The target was an SCP2 domain-containing protein.

Target sequence: MEKAKDKWIEIIAKLTELTQDNVLKWRITEVPYALKGFADVRIDAVYFSIYKGNHLRIYEKKKKETIMVNFSLETLWETSTVLDLVKSTMAEPDGISQWAFPKVEGLNNLLNAVKFQVTGVKDFLKKLTEE

Starting minibinder sequence: SLEEMLEEVKRLRKAVEELIRLAEEAAEEVRREIAAGGGDKEELKAILYNVMSILLYAVKFHDKLDDAIHEIKVAIRAQQ

Computed backbone of the complex, before any changes:
Amino acid sequence: MEKAKDKWIEIIAKLTELTQDNVLKWRITEVPYALKGFADVRIDAVYFSIYKGNHLRIYEKKKKETIMVNFSLETLWETSTVLDLVKSTMAEPDGISQWAFPKVEGLNNLLNAVKFQVTGVKDFLKKLTEE
Amino acid sequence: SLEEMLEEVKRLRKAVEELIRLAEEAAEEVRREIAAGGGDKEELKAILYNVMSILLYAVKFHDKLDDAIHEIKVAIRAQQ
């Protein structure tokens, strides 16, 4: 029997394949209210997709960690990738998460595939090879 | 109510901001004593460490209060 963590890694790998194949299409949106306004969190971009009736959201989250070094306070930023299910922006404009995927290996790969698709790098490279 | 809870957490955040200010002033005073060569240097460093530890926890607590305030604001908007 497959461990629950291995199942989630497989699911994320499948989403990555679908994204790379343009079957799963993503768009960049504004950071919604529920995700911003935290003093210790930085999110630069949020990506949305709809797949088989499910609204998927993925983004990079940077979280502040304050530590003491040599009698001084210093700030470090910890980066993580979040994938969750949300309602559409029409039904939930504040962007409240319905359910978050477990933090498993492969989430960063999915995010990179999403960025590659959305930023137009894939289309840019295609145009270069056609022209 | 969520609105009452929000105001209570905001008041607590303001009190923590004052604690941070006071801890910063205390740390600066201990640093001045060390620089002036006054007293037992190791004892002053131990005092400075304890004051800086208080400041560290206060900053972390302030971050948690900010998070709580935002979460309450999100919940209030979700009711509307």

All structures and binding outcomes described here were predicted by computation, and none was measured in an assay.

## Round 1: Leu56 and Arg77

The binder with Leu56Trp and Arg77Tyr was predicted to bind far less avidly than the baseline, the starting design. On the binder's second helix, Leu56 had packed against target Thr66, Ile67 and Leu73, while Arg77 had formed a salt bridge with target Asp94. The variant had no reliable docked arrangement. Crowding by tryptophan or loss of the charge pair could have been responsible.

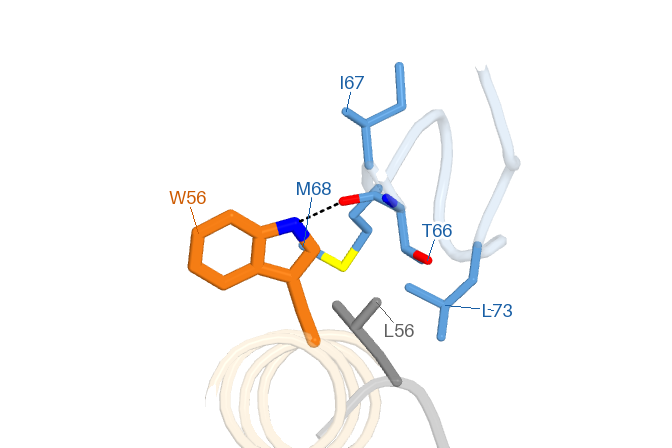
Leu56Trp beside target Thr66, Ile67, Met68 and Leu73, with the old side chain gray, the new one orange and target residues blue. Only one of the repeated predictions is pictured each time, with dashes for its possible hydrogen bonds; only those that persist from model to model count as bonds in the text.

## Round 2: Asp67

The computed effect of Asp67Asn was favorable for binding. The aspartate had rested on target Phe38 and paired with target Lys63. Asparagine gave up that salt bridge but kept the packing, adding hydrogen bonds to target Asp40 and the Ala39 backbone. An unfavorable approach of binder Asp63 to Asp40 also disappeared. A neutral hydrogen-bond donor apparently suited this acidic loop, and the variant became the baseline.

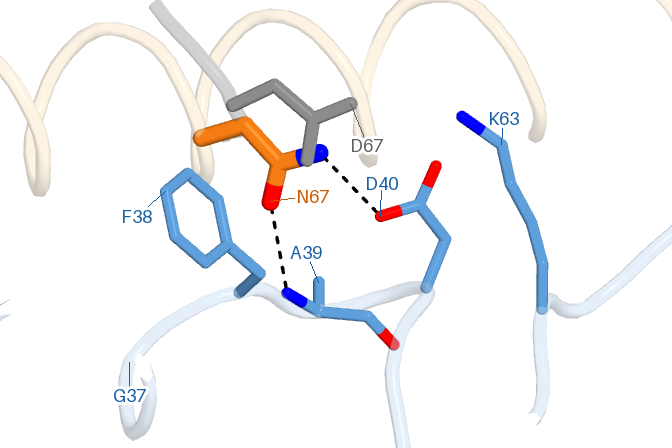
Asp67Asn with target Phe38, Ala39, Asp40 and Lys63.

## Round 3: Tyr49 and Leu56

With Tyr49Gln and Leu56Tyr, predicted binding suffered severely. Binder Tyr49 had lain against target Met68 and Phe71, and the variant could not be placed with confidence. The pair removed an aromatic ring from one hydrophobic contact and introduced one at another; either change might have done the damage.

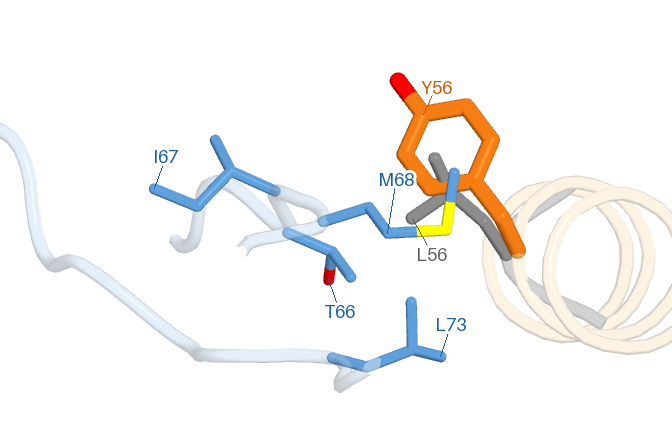
Leu56Tyr with target Thr66, Ile67, Met68 and Leu73.

## Round 4: Leu22

The binder with Leu22Lys was expected to bind about as avidly as the baseline. Neither side chain at this first-helix position made lasting contact with the target, which probably explained the indifference. The mutation was not kept.

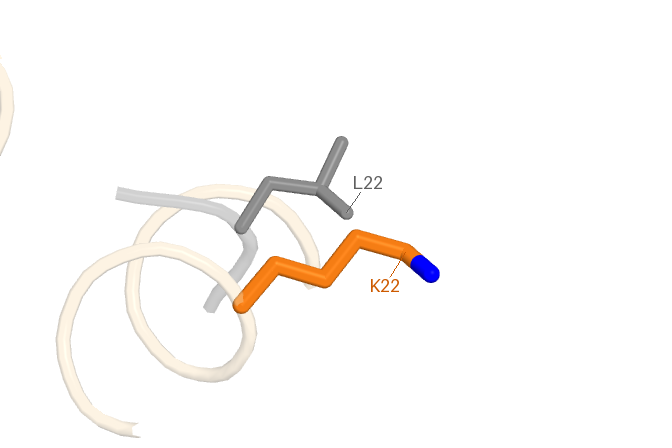
Leu22Lys, with no target residue near enough to be drawn.

## Round 5: Gly38 and Ser53

Gly38Glu and Ser53Leu together had a favorable effect on modelled binding. Binder position 38, in a loop, remained out of steady contact. Leucine at 53, like serine, only grazed target Met68, and binder Lys60 lost its packing on target Thr66. These contacts did not explain the gain, and neither mutation could be credited alone. Both entered the baseline.

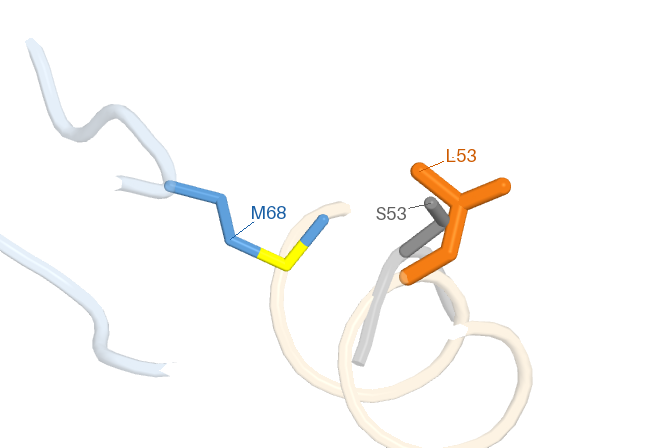
Ser53Leu beside target Met68.

## Round 6: Arg77

As for Arg77Asn, computed binding suffered. Near the end of the binder's second helix, arginine had leaned on target Tyr33 and formed a salt bridge with Asp94. The shorter, neutral asparagine held neither contact, suggesting that the site rewarded both reach and positive charge.

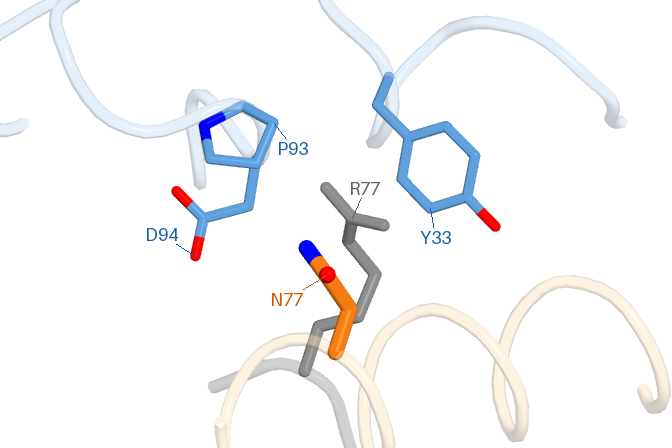
Arg77Asn with target Tyr33, Pro93 and Asp94.

## Round 7: Asn67

The binder with Asn67Ala was predicted to bind far less avidly than the baseline. Alanine still touched target Phe38 but could not hydrogen-bond to Ala39 or Asp40. Binder Asp63 and Asp66 lost their packing on Ala39, and Asp63 again approached the like charge of Asp40. Since both aspartate and alanine fared worse than asparagine, the amide's hydrogen bonds seemed to matter beyond mere removal of charge.

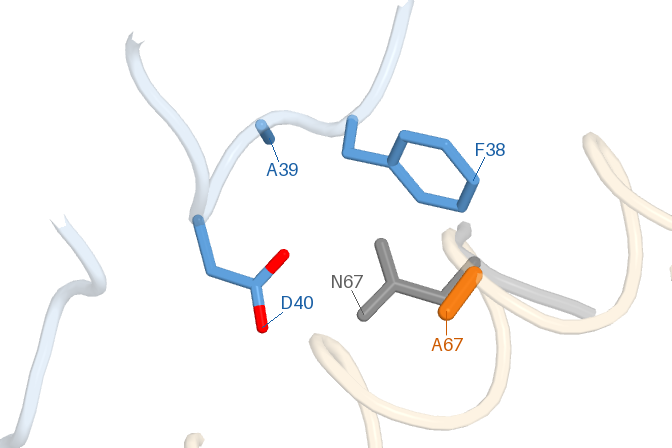
Asn67Ala with target Phe38, Ala39 and Asp40.

## Round 8: Met52

The modelled effect of Met52Trp was strongly unfavorable. Binder Met52 had fitted among target Met68, Phe71, Ser72 and Leu73, whereas tryptophan yielded no credible complex. A flexible methionine can adapt to an irregular hydrophobic surface, and the rigid indole was probably too large for this one.

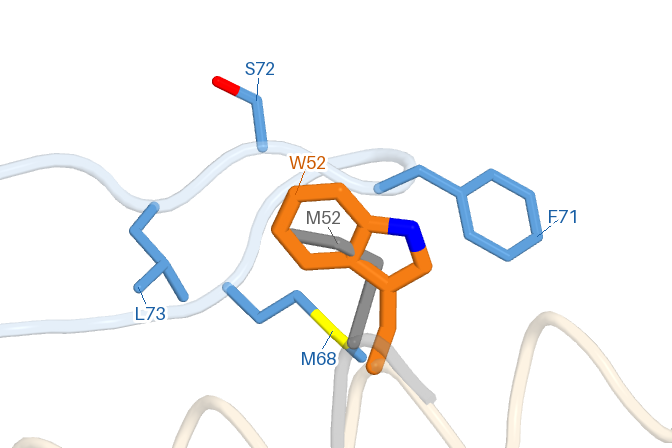
Met52Trp among target Met68, Phe71, Ser72 and Leu73.

## Round 9: Glu42 and Leu53

With Glu42Lys and Leu53Thr, predicted binding declined. Binder position 42 had no persistent target contact with either charge. Threonine at 53 brushed target Met68 much as leucine had, and binder Lys60 regained its packing on target Thr66. Together with round 5, this hinted at a preference for leucine at 53, but neither round isolated it and the contacts gave no clear cause.

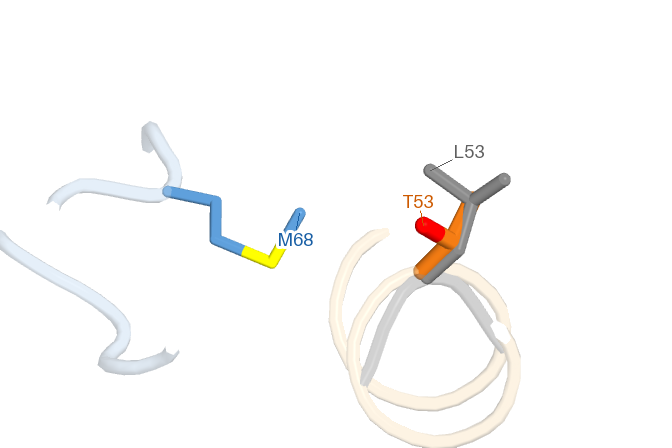
Leu53Thr beside target Met68.

## Round 10: Leu48 and Leu56

The binder with Leu48Ala and Leu56Phe was expected to bind much less avidly than the baseline. Binder Leu48 had packed against target Phe71, and Leu56 against Thr66, Ile67 and Leu73. No dependable binding geometry remained. Alanine may have left Phe71 poorly covered, phenylalanine may have crowded its neighbors, or both.

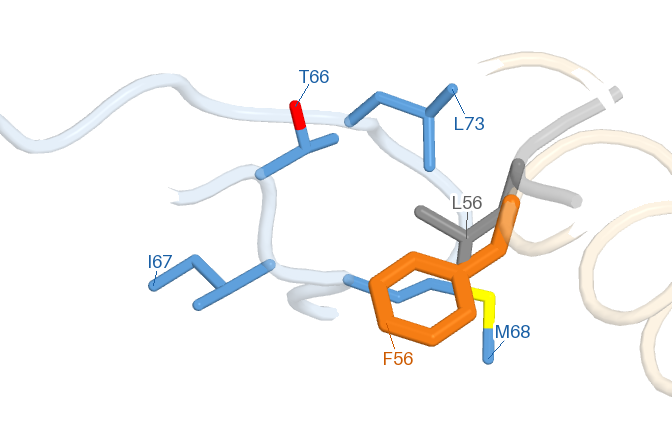
Leu56Phe with target Thr66, Ile67, Met68 and Leu73.

## Round 11: Ala15 and Asp66

The predicted effect of Ala15Gly with Asp66Thr was favorable. Position 15, on the binder's first helix, stayed out of steady contact. Threonine at 66 packed on target Ala39 as aspartate had, while binder Leu53 settled against target Met68. Shedding a negative charge near target Asp40 may have helped, although the two mutations were not separated. Both joined the baseline.

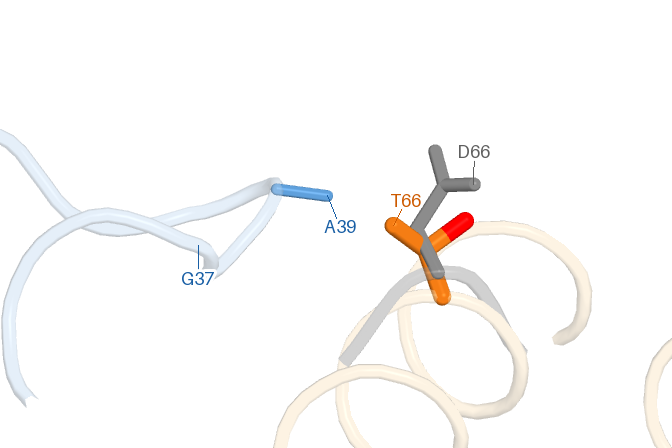
Asp66Thr with target Gly37 and Ala39.

## Round 12: Arg31 and Val59

In the case of Arg31Phe and Val59Gly, computed binding suffered greatly. Arg31 had reached from the binder's first helix to hydrogen-bond with the backbone of target Phe71, while Val59 only skimmed target Leu73. The variant lacked a trustworthy docking. Phenylalanine could not supply that bond, and glycine may have loosened the second helix.

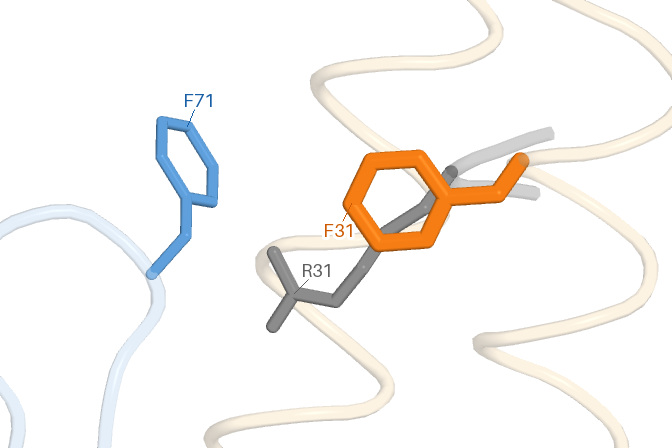
Arg31Phe near target Phe71, with the variant laid onto the earlier design's pose.

## Round 13: His70

The binder with His70Met was predicted to bind less avidly than the baseline. Histidine had hydrogen-bonded to the backbone of target Tyr33 and Ala34, also packing against them, Gly37 and Phe38. Methionine packed against Tyr33, Lys36, Gly37 and Phe38 but made neither bond. Filling the space was apparently no substitute for satisfying the target's backbone.

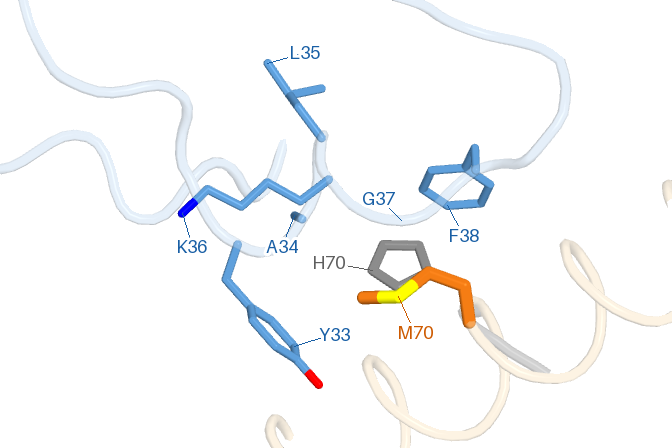
His70Met with target Tyr33, Ala34, Lys36, Gly37 and Phe38.

## Round 14: Asp63 and His70

Asp63Val with His70Tyr had a strongly unfavorable computed effect. Binder Asp63 had by then been packing on target Ala39 and forming a salt bridge with Lys64. No convincing complex emerged. Valine could not keep the charge pair, and tyrosine may have been too long to reproduce histidine's backbone bonds, but their shares in the loss were unknown.

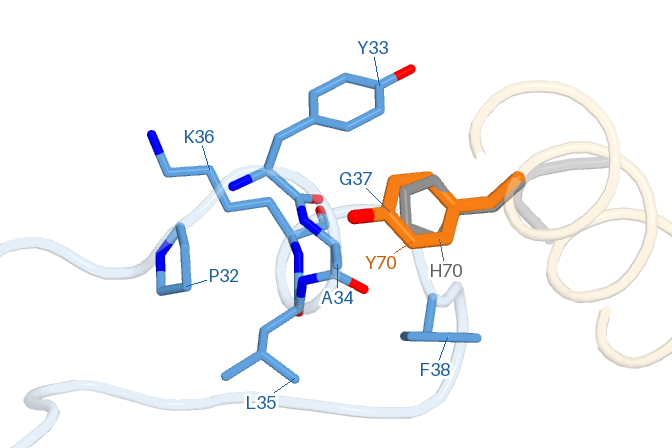
His70Tyr near target Tyr33, Ala34, Gly37 and Phe38, with the variant laid onto the earlier design's pose.

## Round 15: Val59

With Val59Met, predicted binding was essentially unaffected. Methionine packed against target Leu73, which valine had hardly reached, but binder Met52 lost contact with target Ser72. The gain and loss may have cancelled, and the baseline kept valine.

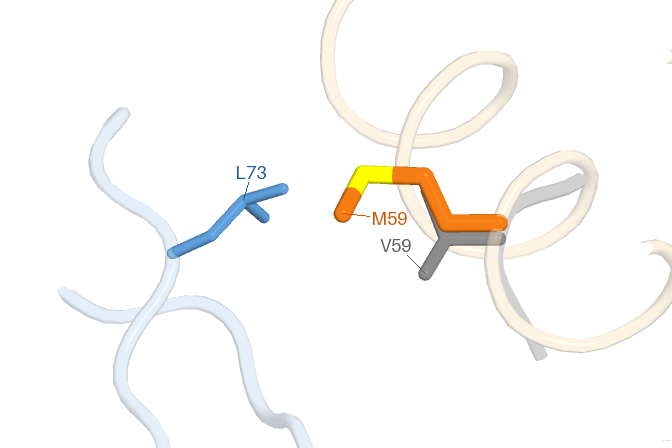
Val59Met beside target Leu73.

## Round 16: Leu56 and Asn67

The binder with Leu56His and Asn67His was expected to bind far less avidly than the baseline. Its position on the target was uncertain. The mutations replaced both the leucine lying on target Thr66, Ile67 and Leu73 and the amide bonded to Ala39 and Asp40. Every ring tried at binder position 56 had accompanied a large predicted loss, though always alongside another mutation.

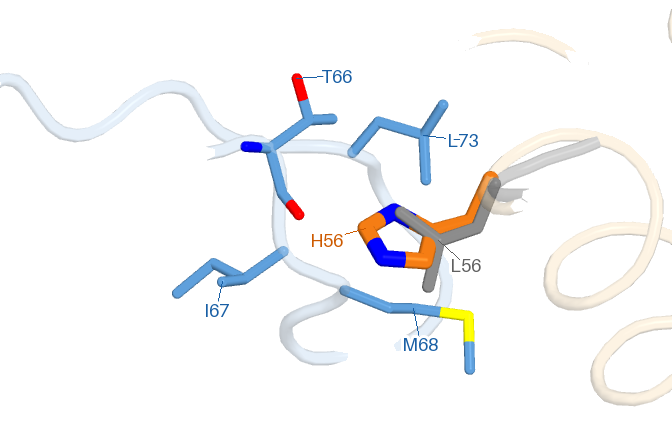
Leu56His near target Thr66, Ile67, Met68 and Leu73, with the variant laid onto the earlier design's pose.

## Round 17: Lys73

The modelled effect of Lys73His was roughly neutral. Both side chains made only glancing contact with target Tyr33, so this binder position probably contributed little. The mutation was not adopted.

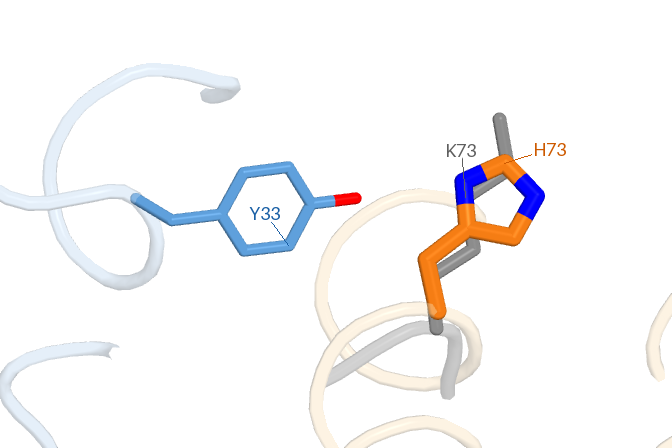
Lys73His beside target Tyr33.

## The final design and the target's preferences

The best design was the baseline from round 11, carrying Ala15Gly, Gly38Glu, Ser53Leu, Asp66Thr and Asp67Asn. It had a confidently modelled interface and was predicted to bind far better than the start.

Final sequence: SLEEMLEEVKRLRKGVEELIRLAEEAAEEVRREIAAGEGDKEELKAILYNVMLILLYAVKFHDKLTNAIHEIKVAIRAQQ

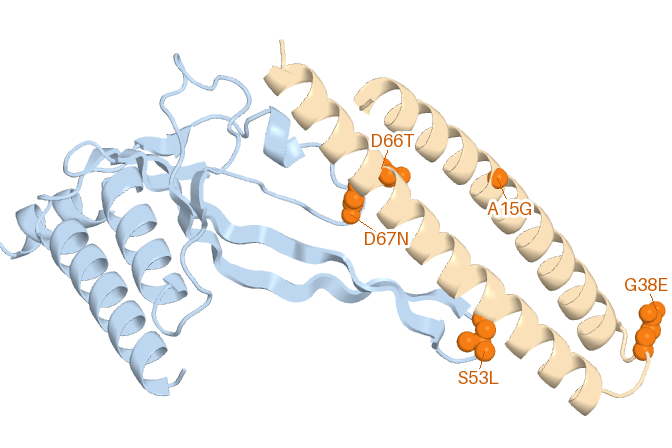
The final complex, with the target pale blue, the binder pale orange and side chains that differ from the start as orange spheres.

The predictions favored a binder whose second helix spanned two different surfaces. Against the hydrophobic patch around target Met68, Phe71 and Leu73, they favored flexible Met52, supported by Leu48, Tyr49, Leu53, Leu55 and Leu56. Along the stretch from target Tyr33 to Asp40, they favored well-placed hydrogen-bonding groups, above all the neutral amide of binder Asn67 and the imidazole of His70, with nonpolar Val74 packing nearby.

They also favored a long, positive side chain at binder position 77, opposite target Asp94. Binder Lys60 and Asp63 paired with target Glu65 and Lys64, and binder Arg31 bonded to the target's Phe71 backbone, though none of these three was tested alone.

The changes to avoid, by these predictions, were a bulky ring at binder position 52 and probably 56, negative charge at 67, and loss of the polar contacts made by 67, 70 or 77. Single substitutions at 22, 59 and 73 made little predicted difference.